Client: The target is a Sel1 repeat family protein from Legionella: MNKKICLLFSAITLISINQNTNSAYLPCSMQPQKLKERSLELKKLADQDQEDRKASNIPPEEWSKISKRDAKRRKRVGEIFGEGCFHVGQDYDHAALIYQHGDTPDHFYQAFIWALKASELGVVDAKQFSALAIDRYLNSIGKKQLFGSQAMKFNGCFCMVPVEPTFPDATRQNYAGFSLIDKYNWIASLNENKNCSNTECDLNLLDSPQGTIPGFW

The starting minibinder is: MSKLTISKEEFLEKSEDELLSLLGDNVRGFSKPLKLMIEKMKKAIRSAPDDTNIELAMFDLNDNGIGLIAKFVYDSETKEVTAIVPKP

Computed backbone of the complex, before any changes:
């Protein structure tokens, strides 16, 4: 009686390909179509932000509606960031624009960070935008500004909000593409044909300690 | 946008925090600069002749123009202070 044990196993062990493509588990960087859709959405949100501000004379009741839309746009930008979907300089630039129209110092600081990142990724004019954003942040926390992007008008005369004296002008040129003198010249031109004696506002703002980075002590 | 119109007397009597509360929650990101503007505006009103109009405004200076951040106006005829905080 023949016992034929024929163990012919082509056990093709198929490598189990894990195809868990749920967006909750897969990084956005591995989802090329999602990255593209999110970049288009960020651009649309930025375009809406700018469309809301096109009119030269926006009445108070329209500003209230714009403020509500701004908050919704910031929330959506935050969700897209939380997905990890920022991947090109334009994404950071659009997000920074939306956060620059925020309500808190944290929104202005976030706008600065994202504008700076956009600049590092080659977005033209993001350097100047980052300077505006950090100056708004510093002003919002009672500190002297760095770049001279904040001014006041008092009794018909423009003045520069006090600027941190220890921040190097070469750094202003590198980050923002302009010097502090360029900003003072702009103030002077706004005051042309007026009897304005002071170009710096009389405000009691905090200086940085000697040898520190302004706004970070 | 936040807008407040009050009498000279109320403006001078109220604290910066009370005045910010009347302007509303939307001005929280500007609370420190607005306190400084209120202080300066109060000082200007106290030191000026009675019939003097006073205007104080804060601006962004960007590449393409001037963005209004906040404006305070004292009208010497009505004896009222108006504060306007549009969003740029």

Consultant: Every structure and outcome here is computed, not measured.

Client: Is the effect of alanine in place of binder Asp60 positive, negative or null?

Consultant: Strongly negative for predicted affinity. Asp60 makes a salt bridge with target Arg136 and a hydrogen bond to target Gln150. Alanine can make neither, and no reliable pose emerges, suggesting these bonds anchor the binder.

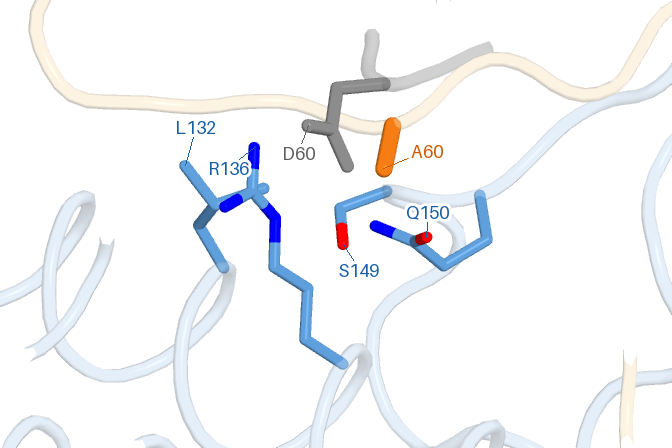
Alanine replacing Asp60 near target Arg136 and Gln150, with the old side chain gray, the new orange and target residues blue. Dashes in these pictures mark polar contacts in a single prediction; the discussion ignores those that don't recur across predictions.

Client: Does a mutant with phenylalanine in place of both Leu36 and Asp60, and aspartate in place of Asn53, retain less affinity?

Consultant: Yes, far less is predicted, with no convincing pose. Leu36's packing on target Leu205 may matter, but losing Asp60 could suffice.

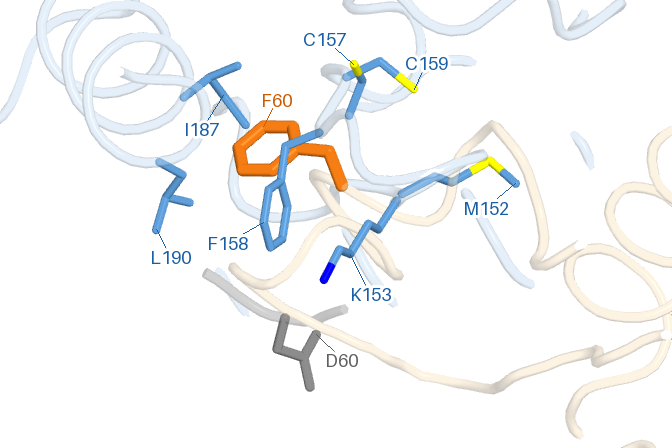
Phenylalanine replacing Asp60, overlaid on the earlier pose, with target Met152 and Phe158.

Client: Assess whether alanine in place of both Leu56 and Asp63, with asparagine in place of Leu61, damages binding.

Consultant: It doesn't; predicted binding improves greatly, making this the baseline. Ala56 keeps target Phe154 but loses Met152, Asn61 loses target Ala151 and Ile187, and Ala63 gives up a hydrogen bond to target Gln128. Binder Met37 now reaches target Phe154, but the contacts don't explain the gain.

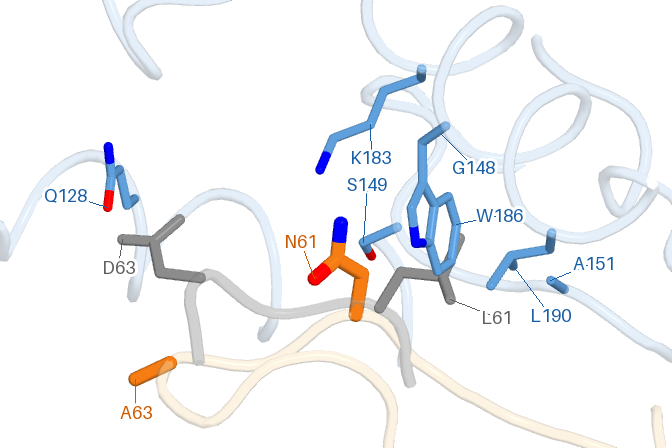
Asparagine replacing Leu61 and alanine replacing Asp63, near target Gln128 and Trp186.

Client: What happens with glutamate in place of Arg28, tyrosine in place of Lys40 and alanine in place of Asn61?

Consultant: Predicted affinity falls. Glu28 loses a salt bridge to target Asp103 and may repel it, while Ala61 stops packing against target Trp186. Either could outweigh Tyr40's new hydrogen bond to target Asn155.

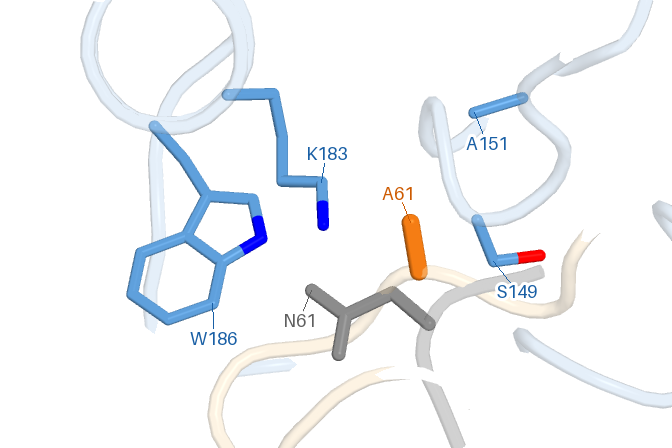
Alanine replacing Asn61 near target Ser149 and Trp186.

Client: Does proline in place of Ile66 enhance affinity?

Consultant: No, predicted affinity is greatly diminished. Ile66 rests on target Phe158, Trp186 and Leu190; proline reaches only the last. Lacking a backbone NH, it probably also disturbs its strand.

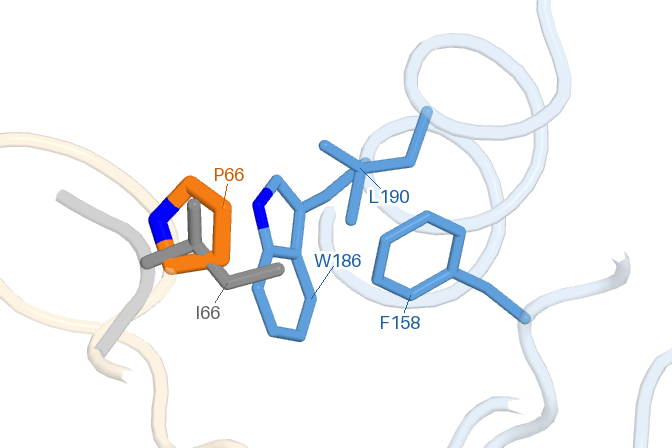
Proline replacing Ile66 near target Phe158, Trp186 and Leu190.

Client: What is the effect of leucine in place of Lys40, serine in place of Glu55 and tyrosine in place of Asp60?

Consultant: Strongly negative, as modelled. The binder docks differently, with Leu40 moving from target Phe154 to Phe167, Ile213 and Phe216. Tyr60 finds no lasting partner, and the missing salt bridge is again a suspect.

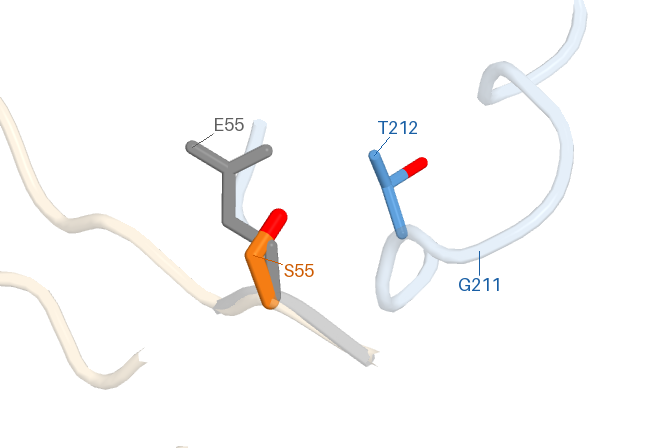
Serine replacing Glu55 near target Gly211 and Thr212, with the old binder overlaid on the new pose.

Client: Does the mutant with glutamate in place of Ala57 retain less affinity?

Consultant: Yes, much less is predicted. Ala57 pairs with target Lys153 backbone to backbone. An acid there looks complementary, yet no dependable pose appears, and the contacts don't say why.

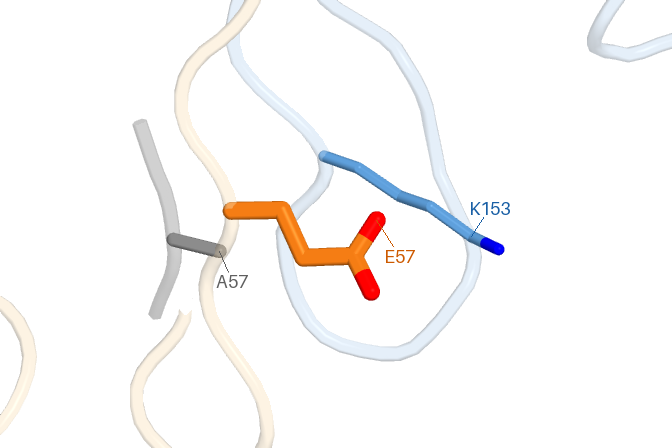
Glutamate replacing Ala57 beside target Lys153.

Client: Does arginine in place of Lys87 damage binding?

Consultant: It doesn't; predicted binding is stable, and the baseline stands. Lysine leans on target Trp63, whereas arginine only grazes it. This loop position apparently accepts either positive side chain.

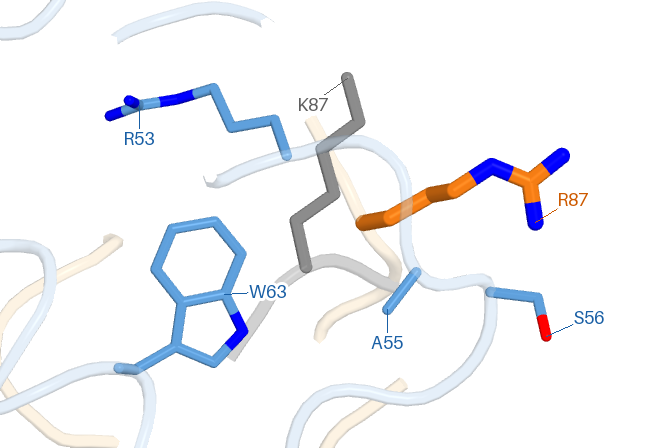
Arginine replacing Lys87 near target Arg53 and Trp63, with the old binder overlaid on the new pose.

Client: What happens with tryptophan in place of both Met37 and Asn61, and threonine in place of Phe59?

Consultant: Predicted affinity falls sharply, leaving no trustworthy pose. Met37 and Phe59 both pack against target Met152, and Asn61 against target Trp186. The tryptophans may crowd these sites, or threonine may cover too little.

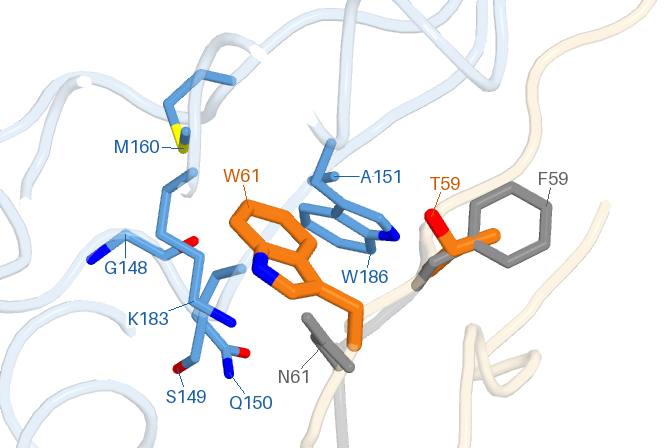
Tryptophan replacing Asn61 and threonine replacing Phe59, overlaid on the earlier pose, near target Ala151 and Trp186.

Client: Does serine in place of Glu55, alone, enhance affinity?

Consultant: No, the prediction is diminished affinity. Backbone bonds to target Asn155 survive, so local contacts don't explain it. Farther away, binder Gly29 loses its backbone bond to target Asp103, perhaps reflecting a shift in seating.

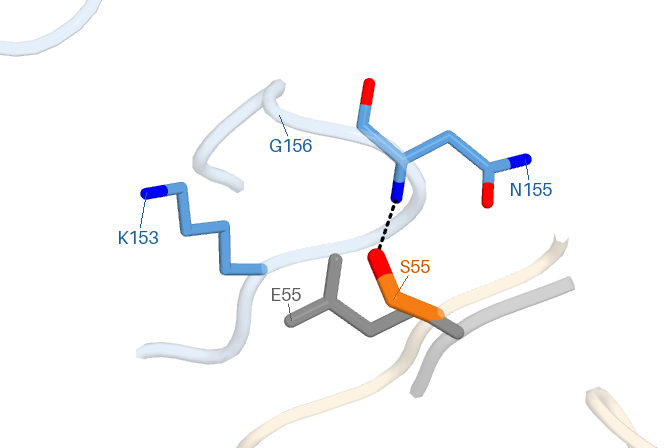
Serine replacing Glu55 near target Lys153 and Asn155.

Client: How do threonine in place of Asn26, proline in place of Arg28 and tyrosine in place of Phe59 affect affinity?

Consultant: Very negatively, by prediction. Thr26 trades a hydrogen bond with target Ser67 for one with Trp63, Pro28 cannot form the salt bridge to target Asp103, and Tyr59 loses target Met152. No single swap can be blamed.

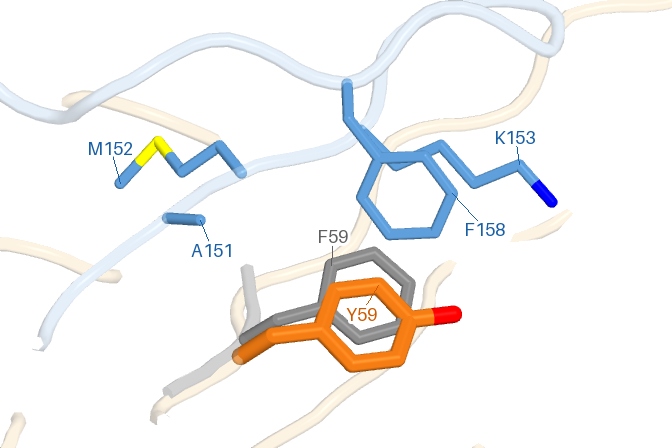
Tyrosine replacing Phe59 near target Met152, Lys153 and Phe158.

Client: Does the mutant with leucine in place of Ala57 retain less affinity?

Consultant: Yes, far less is expected, and no credible pose forms. The site opposite target Lys153 seems sensitive, though alanine's backbone contact doesn't reveal why.

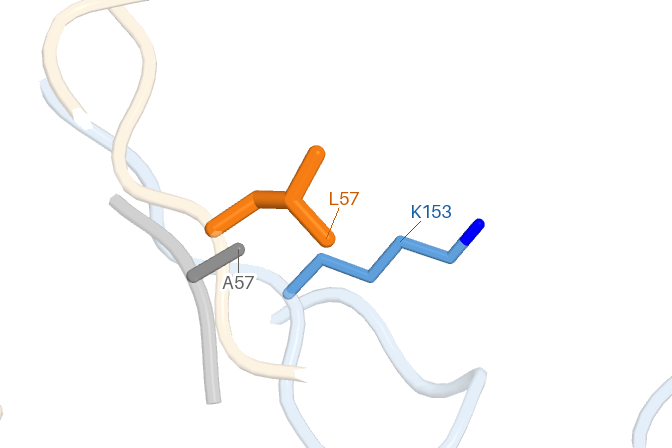
Leucine replacing Ala57 beside target Lys153.

Client: Assess whether arginine in place of Phe30 damages binding.

Consultant: It does; predicted binding suffers badly. Phe30 lies against target Phe108 and Arg136. Arginine loses the aromatic contact and brings positive charge beside target Arg136, probably causing repulsion.

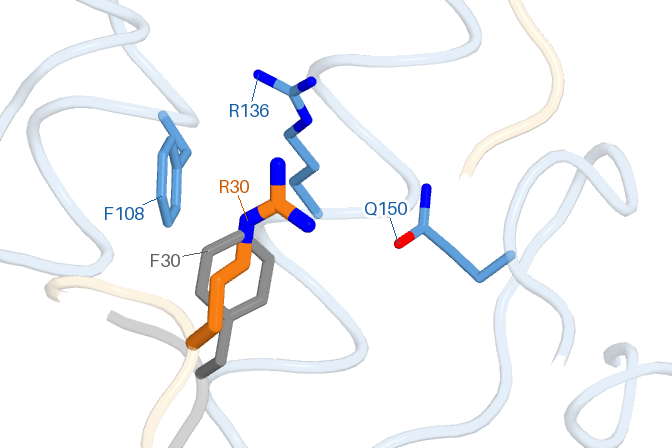
Arginine replacing Phe30 near target Phe108 and Arg136.

Client: What happens with leucine in place of Asn61?

Consultant: Predicted affinity rises, and this becomes the baseline. The restored leucine keeps target Trp186 and regains Ala151 and Ile187, a nonpolar pocket that likely suits it better. So the earlier gain presumably comes from Ala56, Ala63 or both.

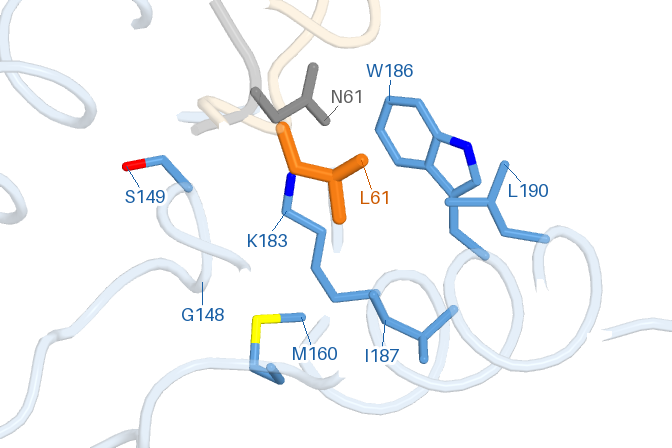
Leucine replacing Asn61 near target Trp186 and Ile187.

Client: Do glutamate in place of Ala57, tyrosine in place of Phe59 and glutamine in place of Pro86 enhance affinity?

Consultant: Yes, predicted affinity is enhanced, and the baseline takes all three. Glu57 forms a salt bridge with target Lys153, Tyr59 keeps target Lys153 and Phe158 but loses Met152, and Gln86 makes no lasting contact. Binder Lys87 gains a salt bridge to target Asp103. Credit can't be divided, and since Glu57 alone fares badly in the earlier baseline, context seems to matter.

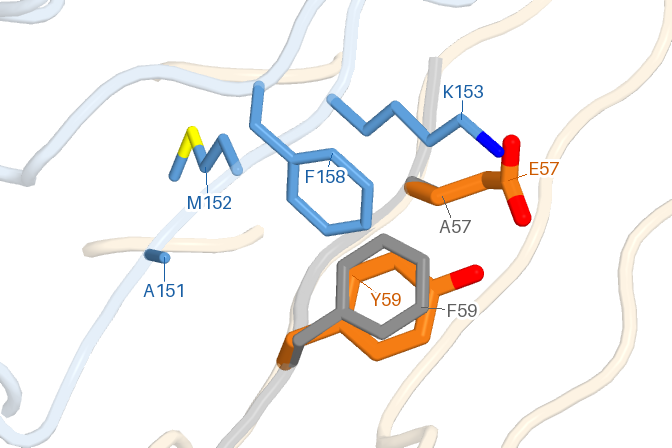
Tyrosine replacing Phe59 and glutamate replacing Ala57, near target Lys153 and Phe158.

Client: What is the effect of glutamate in place of Asn26, serine in place of Asn62 and leucine in place of Ile69?

Consultant: Essentially null in the prediction, so the baseline stays. Glu26 loosens from target Ser67, Ser62 settles against target Leu132, and position 69 stays marginal. Binder Glu57 loses its salt bridge, suggesting that bond isn't essential.

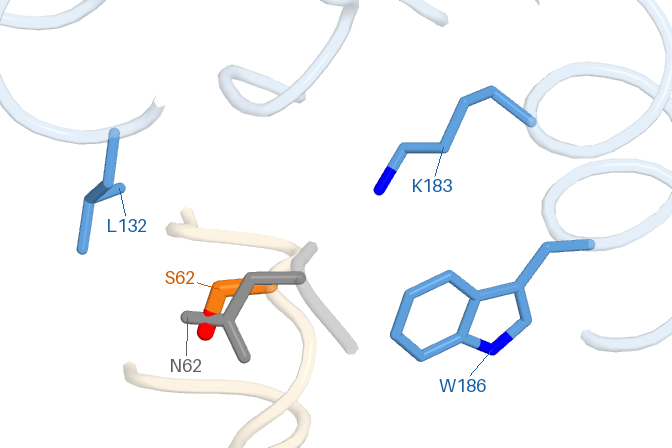
Serine replacing Asn62 near target Leu132, Lys183 and Trp186.

Client: With only glutamate in place of Asn26, does the mutant retain less affinity?

Consultant: No, about the same is predicted, and the swap isn't kept. Asparagine rests against target Ser67 while glutamate just brushes it, so that contact probably contributes little.

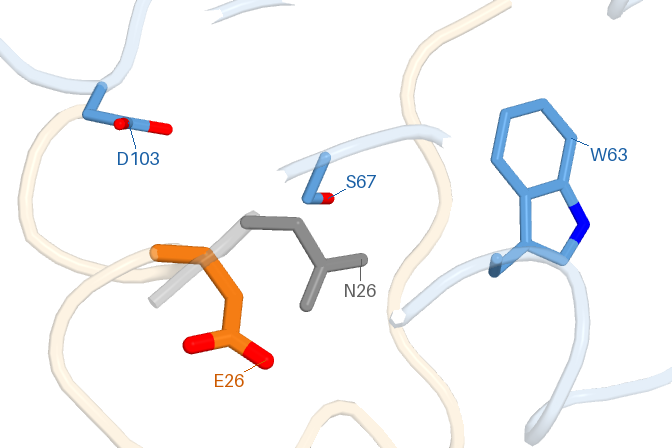
Glutamate replacing Asn26 near target Trp63, Ser67 and Asp103.

Client: Does tyrosine in place of both Met1 and Lys87, with isoleucine in place of Leu61, damage binding?

Consultant: It does; modelled binding suffers heavily. Tyr1 gains contacts with target Pro60 and Trp63, but Ile61 loses target Ile187 and Tyr87 loses the salt bridge to target Asp103. Either loss could be responsible.

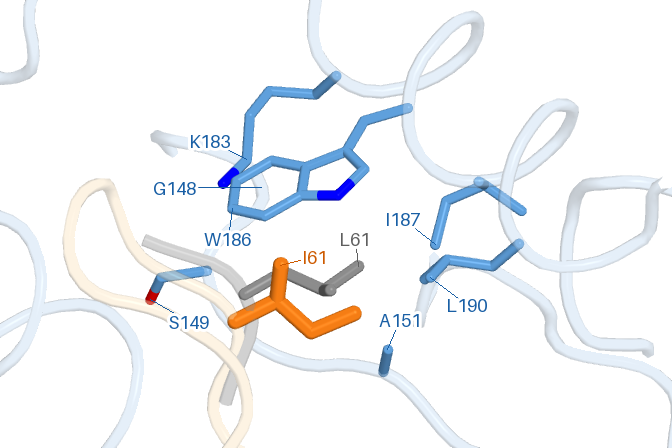
Isoleucine replacing Leu61 near target Ala151, Trp186 and Ile187.

Client: Which design is best overall, and what does this target want?

Consultant: The best carries Ala56, Glu57, Tyr59, Ala63 and Gln86, with a confidently modelled interface and far better predicted binding than the start: MSKLTISKEEFLEKSEDELLSLLGDNVRGFSKPLKLMIEKMKKAIRSAPDDTNIEAEMYDLNANGIGLIAKFVYDSETKEVTAIVQKP

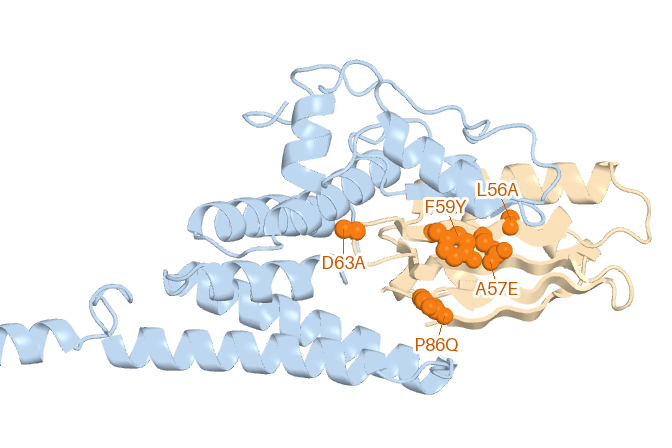
The final complex, target pale blue and binder pale orange, with side chains that differ from the start as orange spheres.

Consultant: The predictions favor a binder strand, residues 55 to 61, pairing with the target backbone from Ser149 to Asn155. They favor binder Asp60 against target Arg136 and Gln150, and nonpolar side chains nearby: binder Leu61 against target Trp186 and Ile187, Phe30 against target Phe108, and Ile66 against target Leu190.

With less certainty, they favor an aromatic at binder position 59, positive charges at 28 and 87 near target Asp103, and alanine at 56, 63 or both. Binder Glu57 is favored only alongside other swaps, while position 26 tolerates glutamate.

They argue against replacing binder Asp60, and against arginine at 30, serine at 55, leucine at 57 and proline at 66.